The target is a C4-type zinc ribbon domain-containing protein from Eisenbacteria bacterium.

Target sequence: MNDQLQALVALQDLDLLIREAKDPERATQEEELGFPLGGVDKLERTRERLAKQIDDRLLQLYERMSRRYDRVVVRVEGSVCLGCFMGLPTAATRRVSDSRRVENCENCGRILYRI

Starting nanobody, numbered sequentially rather than by an antibody scheme: QVQLVESGGGLAQAGGSLRLSCAASGRTLLIRSAAWFRQPPGKEREFVAAGFRGGDLTYYADSVKGRFTISRDNAKNTVYLQMNSLKPEDTAVYYCAAAGEPKGPRPESFDYWGQGTQVTVSS

Predicted complex (target, then binder):
């Protein structure tokens, strides 16, 4: 997985944590468990730094897709997109394994990676 | 499939130190967050510390902040909990947990769990 995809997965992970920290029901419970309010600010500052490392076109694609999906950058397992759970053609599956470029799911448009 | 095995528990005196280890095996690249939880005698499992692969973020329960440090050695696929200034209240079974997505401090959010290691702190 190339450095741009790694950074994008990390950005999505931060966005998921930020959403959880901002959920009123979960945020109250998590604060009582020691997940501090200052953690949201720390998460958002980290997001800003990481976003600067991502190519603008890729970041814009991610941001646009995130308006529709909570999970925009998704893993391929076997030949299956784990975002929409549709099968991918063999050639598309092979291209995801090739770390030279970013591939999108032909069905849902999500950004694909393989580990 | 990921397997987690804790070690390093035992008996300590108040004020002492212990270091717990959590060795991961299997498809360890699936892991994007790791955490330590503990279950004191007669109590529910509670959050201790978490580390996230992305962004090098760490978080601690207020009760251990400043005393405990979570860290990792990626070459060994091992997560550590350094426990300093131990108190009798730290007595618990300590569990290592991991998830394929980063999660807050709720036990229900973690996909993989170790068997636990007993830590006993005497006064």
């Amino acid at each position: 997985m190339n450095d741009q995809l790694q950074a994008l997965v990390a950005l999505q992970d931060l966005d998921l944590l930020i959403r959880e920290a901002k959920d009123p029901e979960r945020a109250t419970q998590e604060e009582e468990l020691g997940f501090p309010l200052g953690g949201v600010d720390k998460l958002e500052r980290t997001r800003e730094r990481l976003a600067k490392q991502i190519d603008d076109r890729l970041l814009q694609l991610y941001e646009r897709m995130s308006r529709r999906y909570d999970r925009v950058v998704v893993r391929v397992e076997g030949s299956v997109c784990l975002g929409c759970f549709m099968g991918l053609p063999t050639a598309a599956t092979r291209r995801v394994s090739d770390s030279r470029r970013v591939e999108n799911c032909e069905n849902c448009g999500r950004i694909l990676y393989r580990i | 499939q990921v397997q987690l095995v804790e070690s390093g528990g035992g008996l300590a005196q108040a004020g002492g130190s212990l270091r717990l280890s959590c060795a991961a095996s299997g498809r360890t690249l699936l892991i994007r967050s790791a955490a330590w939880f503990r279950q004191p005698p007669g109590k529910e499992r509670e959050f201790v510390a978490a580390g996230f692969r992305g962004g090098d973020l760490t978080y601690y329960a207020d009760s251990v902040k400043g005393r405990f440090t979570i860290s990792r050695d990626n070459a060994k696929n091992t997560v550590y909990l350094q426990m300093n200034s131990l108190k009798p209240e730290d007595t618990a079974v300590y569990y290592c947990a991991a998830a394929g997505e980063p999660k807050g401090p709720r036990p229900e959010s973690f996909d993989y769990w170790g068997q636990g290691t007993q830590v006993t702190v005497s006064s």

Every structure and outcome here is a computed prediction, and real binding may differ.

What happens when the nanobody takes Y59D, P102Y and P105K together? Predicted binding is much weaker than for the starting design, our baseline, and the mutant has no reliable placement on the target. In the baseline, Tyr59 in CDR2 lies against the target's Phe35, Gly39, Lys42 and Leu43, and hydrogen bonds to the Gly39 backbone. In CDR3, Pro102 rests on the target's Asp13 and Leu17, and Pro105 on its Glu30, Leu33 and Phe35. Putting charges beside greasy residues may be costly, but no single mutation can be blamed.

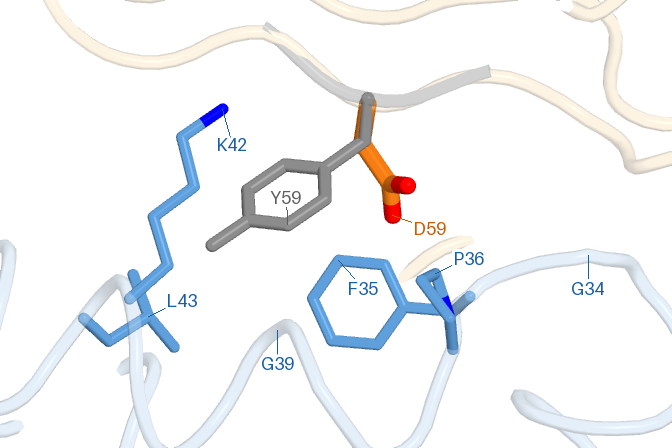
Y59D overlaid on the baseline pose near the target's Phe35, Gly39, Lys42 and Leu43, with the old side chain gray, the new one orange and target residues blue. Dashes in these pictures mark polar contacts in a single prediction; the description keeps to bonds found in a majority of the models.

How do L30A, L57I and Y59R fare? The modelled interface deteriorates sharply, leaving the binding position uncertain. Leu30 in CDR1 normally covers the target's Ile115, while Leu57 in CDR2 nestles among its Leu14, Lys42, Leu43 and Thr46. Alanine shortens the reach, isoleucine moves the branch point, and arginine brings positive charge toward the target's Lys42. Any of these could contribute.

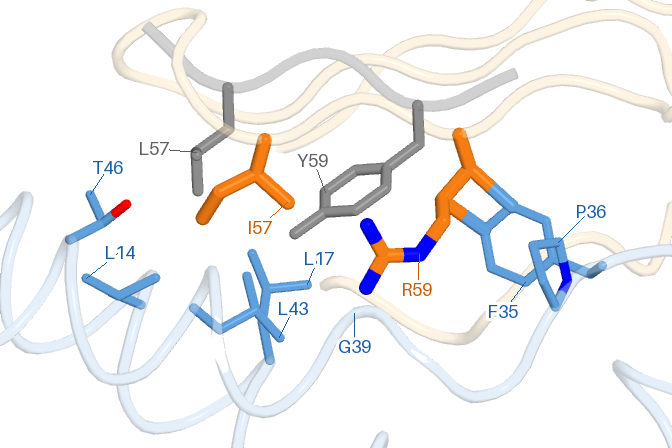
Y59R and L57I with the target's Leu14, Phe35, Leu43 and Thr46.

What about L30E, Y59D and P105L? This mutant underperforms in silico. Glu30 trades the nonpolar contact with the target's Ile115 for a salt bridge to its Arg75. Asp59 meets the target's Pro36 but gives up everything the tyrosine held, and Leu105 keeps only the target's Phe35. The binder's Gly104 also loses its backbone hydrogen bond to the target's Glu20. The new salt bridge apparently cannot pay for these losses.

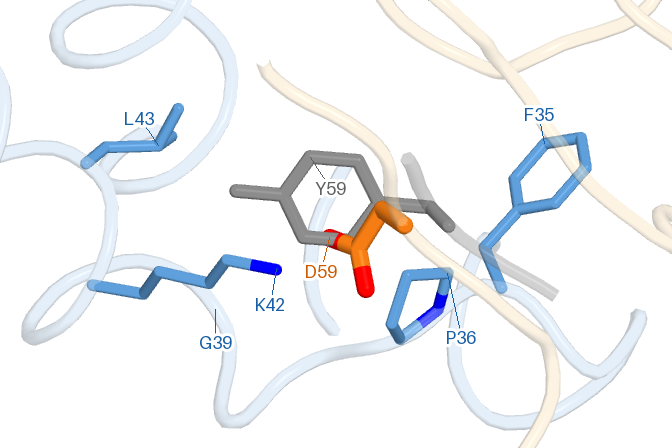
Y59D with the target's Phe35, Pro36, Lys42 and Leu43.

What do R32G, G55S and G104P do? They are expected to hurt badly, and no convincing complex emerges. Arg32 in CDR1 sits against the target's Val9, forms a salt bridge with its Asp13 and hydrogen bonds to its Tyr113, none of which a glycine could reproduce. Gly55 in CDR2 only grazes the target's Thr46. Proline at 104 stiffens CDR3 and removes the backbone NH, a possible donor to the target's Glu20. Their separate costs are unknown.

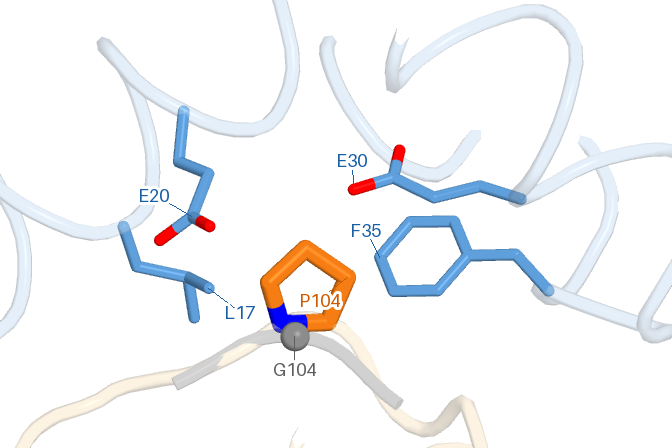
G104P with the target's Leu17, Glu20, Glu30 and Phe35.

How does the combination of T58W, E101A and G104E compare? It falls far short of the baseline in silico, with no dependable pose. Thr58 in CDR2 bonds to the target's Lys42 through its backbone, and bulky tryptophan might disturb that geometry. Alanine at 101 in CDR3 cannot keep glutamate's salt bridge to the target's Arg71. Glutamate at 104 would bring negative charge near the target's Glu20, where repulsion is plausible.

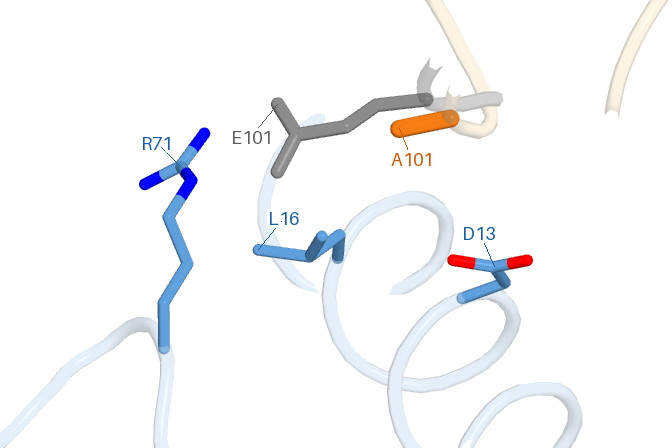
E101A overlaid on the baseline pose near the target's Asp13, Leu16 and Arg71.

What does R53V do alone? Predicted binding is far weaker, and the nanobody's placement becomes unreliable. Arg53 in CDR2 has no consistent contact with the target, so the contacts do not explain this. It may help shape the binder's loops.

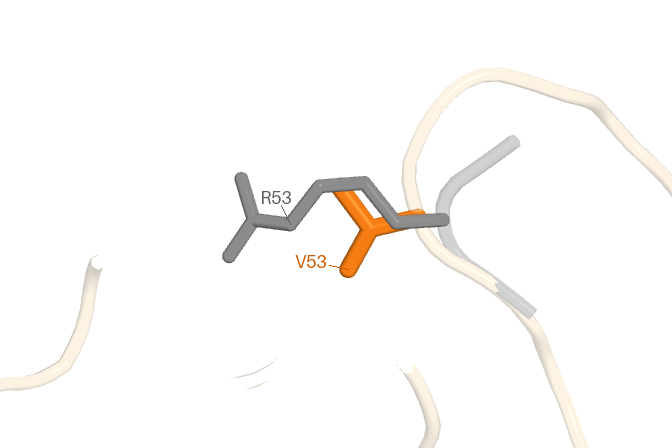
R53V overlaid on the baseline pose, with no target residue close enough to be drawn.

What is the effect of G104S? The modelled interface improves, and this mutant becomes the baseline. Serine keeps the backbone hydrogen bond to the target's Glu20 and adds hydrogen bonding to both Glu20 and Glu30, although the binder's Pro105 slips away from that glutamate at 30. A small, uncharged hydroxyl is a natural partner for carboxylates, which probably accounts for the gain.

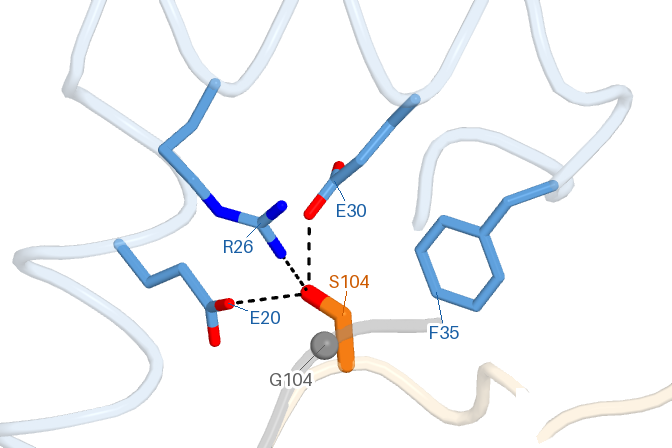
G104S with the target's Glu20, Arg26, Glu30 and Phe35.

How does R53V behave with Ser104 in place? It underperforms the new baseline in silico. Neither arginine nor valine holds a lasting contact here, but other contacts shift. The binder's Arg32 loses the target's Val9 and Tyr113, and the target's Leu16 passes from the binder's Glu101 to Pro102. This fits an indirect role for Arg53, perhaps in positioning neighboring loops.

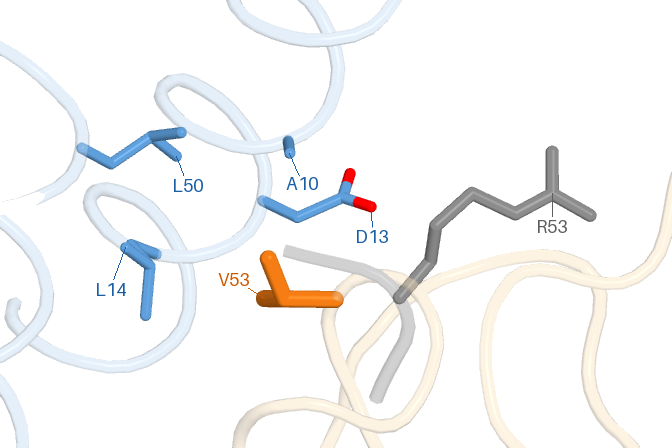
R53V with the target's Ala10, Asp13, Leu14 and Leu50.

What comes of S104P? Predicted binding is much weaker. Proline still lies against the target's Glu20 and Glu30, but the hydrogen bonds are gone, and the binder's Glu101 loses the target's Leu16. With neither a hydroxyl nor a backbone NH, proline has nothing to donate to these acids, and its ring may also strain the loop.

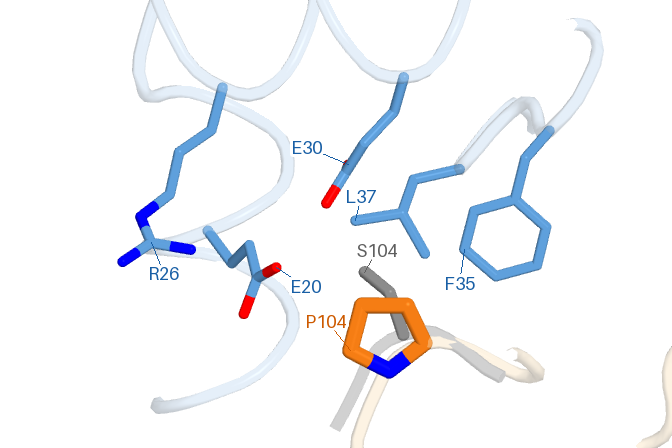
S104P with the target's Glu20, Arg26, Glu30 and Phe35.

Where does Y59N leave the design? The modelled interface deteriorates markedly. In this baseline, Tyr59 leans on the target's Lys42, whereas asparagine merely brushes its Pro36, Leu37 and Gly38. Mutants carrying aspartate or arginine here also did poorly, so the broad aromatic ring seems to matter, and this single mutation is the cleanest evidence.

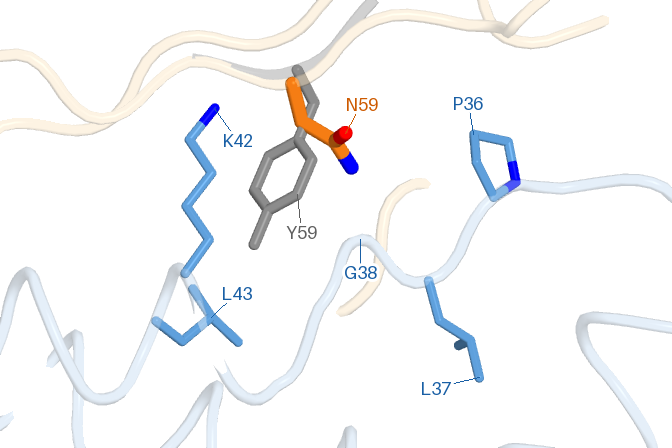
Y59N with the target's Pro36, Leu37, Gly38 and Lys42.

And L30K? It is expected to hurt a great deal, with no well-defined complex remaining. The baseline's Leu30 fits against the target's Arg75 and Ile115. Lysine would replace a branched nonpolar group with a positive charge beside that arginine. Since the mutant with glutamate here also underperformed, the site probably calls for hydrophobic contact more than for either charge.

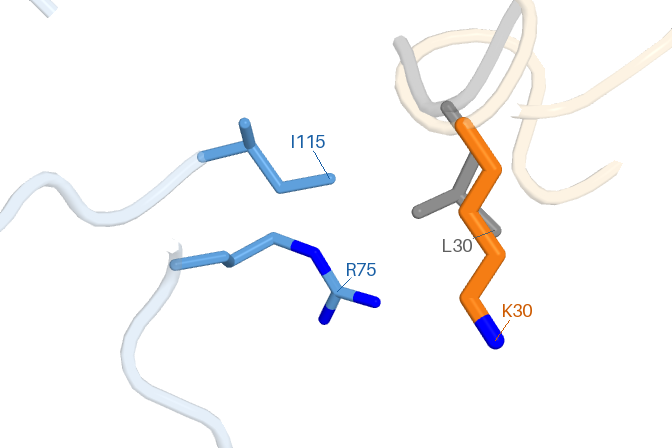
L30K overlaid on the baseline pose near the target's Arg75 and Ile115.

What happens with G55I, K103R and P105L? This mutant outperforms in silico, and all three mutations join Ser104 in the baseline. Where Gly55 only skimmed the target's Thr46 and Arg49, isoleucine settles onto Ala10 and Leu14, a nonpolar patch on a target helix. Leu105 keeps proline's contact with the target's Phe35 and adds its Pro36. Lys103 in CDR3 lightly touched the target's Leu17 and Glu20, while Arg103 sits near the like-charged Arg71, hardly an obvious benefit. Ser104 also loses its bonds to the target's Glu20. Added hydrophobic contact is the likeliest explanation, though no mutation is isolated and P105L also appeared in an underperforming mutant.

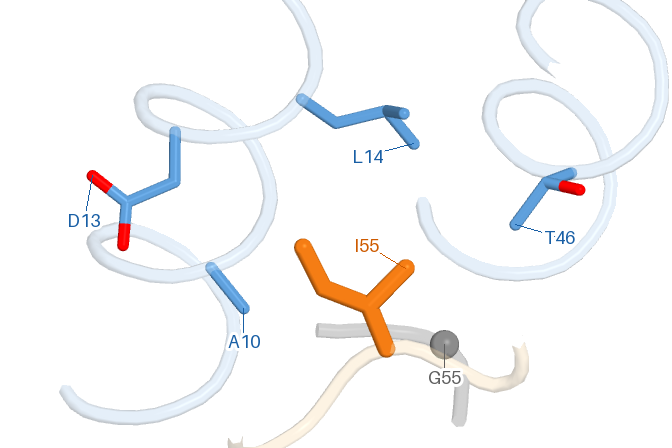
G55I with the target's Ala10, Asp13, Leu14 and Thr46.

What does L29I do in CDR1? Predicted binding is weaker. Leu29 lies snugly against the target's Ile115, which isoleucine hardly reaches. The binder's Leu30 also loses the target's Arg75, although its Phe47 picks up the target's Phe35. The two side chains are isomers, so shape is the probable cause: isoleucine branches closer to the backbone.

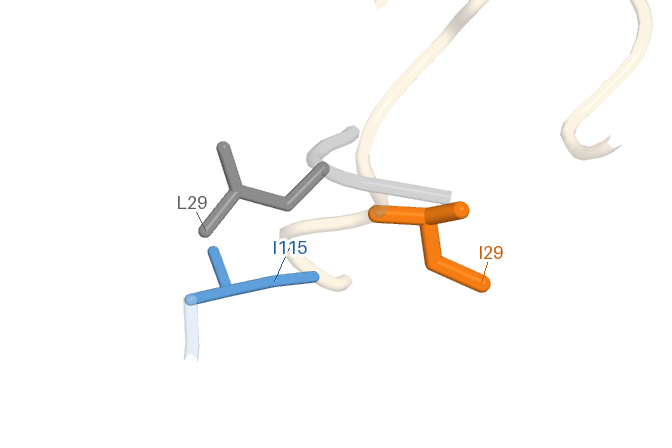
L29I beside the target's Ile115, with the old binder overlaid on the new pose.

How do R27K, L57P and R106H perform? The modelled interface deteriorates. Arg27 in CDR1 forms a salt bridge with the target's Glu77 despite the nearby Arg75, but lysine finds no regular partner. Pro57 keeps the target's Lys42 and swaps its Leu43 for Thr46. His106 in CDR3 extends arginine's contact with the target's Leu33 to Gln29 and Glu30. Elsewhere, the binder's Ile55 loses the target's Ala10, and its Arg32 approaches the like-charged Arg71. The binder's Glu101 gains a backbone bond to that arginine but leaves the target's Leu16. The lost salt bridge and nonpolar contacts may outweigh the gains.

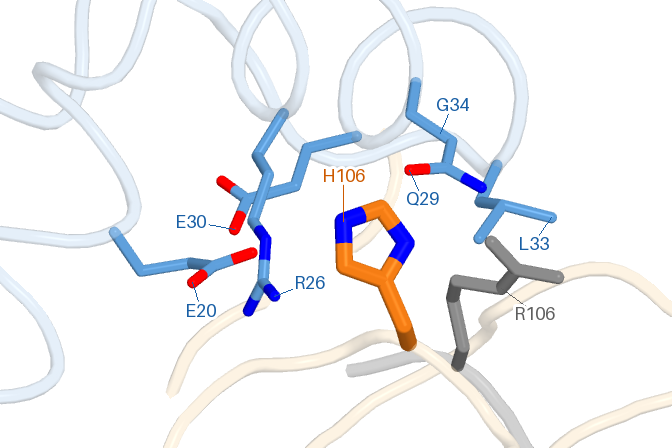
R106H with the target's Gln29, Glu30, Leu33 and Gly34.

What follows from I55D? Predicted binding is drastically weaker, and the pose can no longer be trusted. The target's Ala10 and Leu14 suit isoleucine but offer a carboxylate nothing to replace the water it would shed. That supports a nonpolar residue at 55, though it does not show how much G55I contributed earlier.

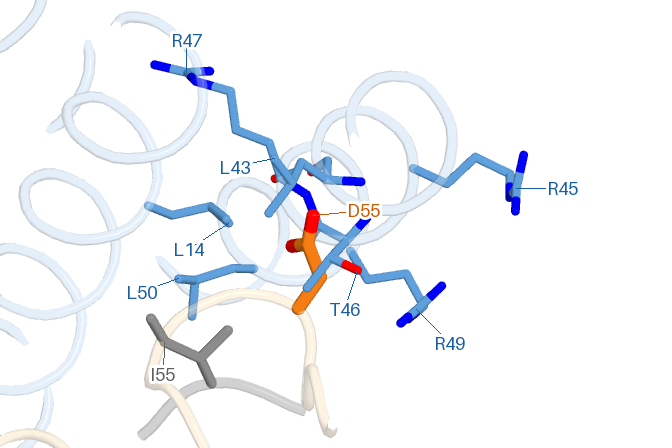
I55D overlaid on the baseline pose near the target's Leu14, Thr46, Arg49 and Leu50.

What is the result of L30S, R32L and R106K? Together they are expected to hurt. Ser30 lets go of the target's Arg75 and Ile115, and Leu32 of its Val9, Asp13 and Tyr113. Lys106 keeps the target's Leu33 and adds its Glu32 and Gly34. The binder partly rearranges: Arg53 takes over the salt bridge to the target's Asp13, Ile31 meets its Ile115, and Ile55 trades its Leu14 for Thr46. However, the binder's Arg27 and Leu29 lose their partners, the target's Glu77 and Ile115, suggesting that CDR1 has largely come loose.

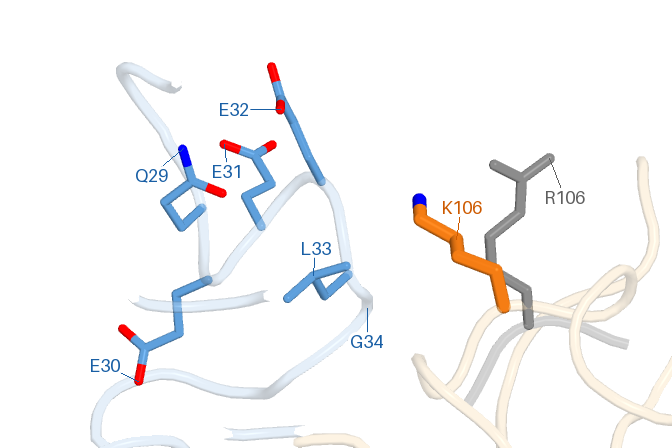
R106K with the target's Glu30, Glu32, Leu33 and Gly34.

What about L29M? Predicted binding is essentially unchanged, and the baseline keeps leucine. Methionine preserves the contact with the target's Ile115, while the binder's Arg106 gains a hydrogen bond to its Gln29 without evident benefit. Like leucine, methionine has no branch next to the backbone, which may be why it is tolerated better than isoleucine.

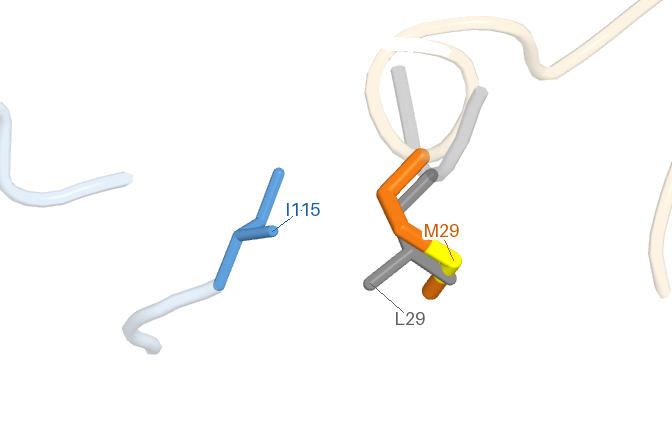
L29M beside the target's Ile115.

The best design overall carries G55I, K103R, G104S and P105L. It far outperforms the starting nanobody in silico, and its interface is predicted with confidence.

Final sequence: QVQLVESGGGLAQAGGSLRLSCAASGRTLLIRSAAWFRQPPGKEREFVAAGFRGIDLTYYADSVKGRFTISRDNAKNTVYLQMNSLKPEDTAVYYCAAAGEPRSLRPESFDYWGQGTQVTVSS

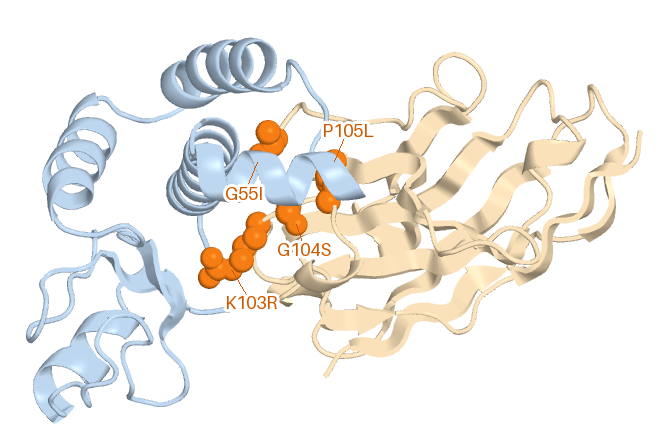
The whole final complex, with the target pale blue, the binder pale orange and side chains that differ from the start as orange spheres.

So what does this target want? The predictions favor hydrophobic contact from all three binder loops. In CDR1, that means leucine or methionine at 29 and leucine at 30, against the target's Ile115. In CDR2, Phe52 covers the target's Leu17, Ile55 its Ala10 and Leu14, Leu57 its Lys42 and Leu43, and aromatic Tyr59 its Pro36 and Leu43. In CDR3, Leu105 covers the target's Phe35 and Pro36.

The favored design also keeps salt bridges from the binder's Arg27, Arg32 and Glu101 to the target's Glu77, Asp13 and Arg71, respectively, although these positions were only changed in combination. Serine is preferred at 104, even if its bonds to the target's Glu20 do not persist, and Arg53 is worth keeping despite lacking a steady contact. The predictions argue against lysine at 30, aspartate at 55, a small polar replacement for Tyr59, isoleucine at 29, valine at 53 and proline at 104.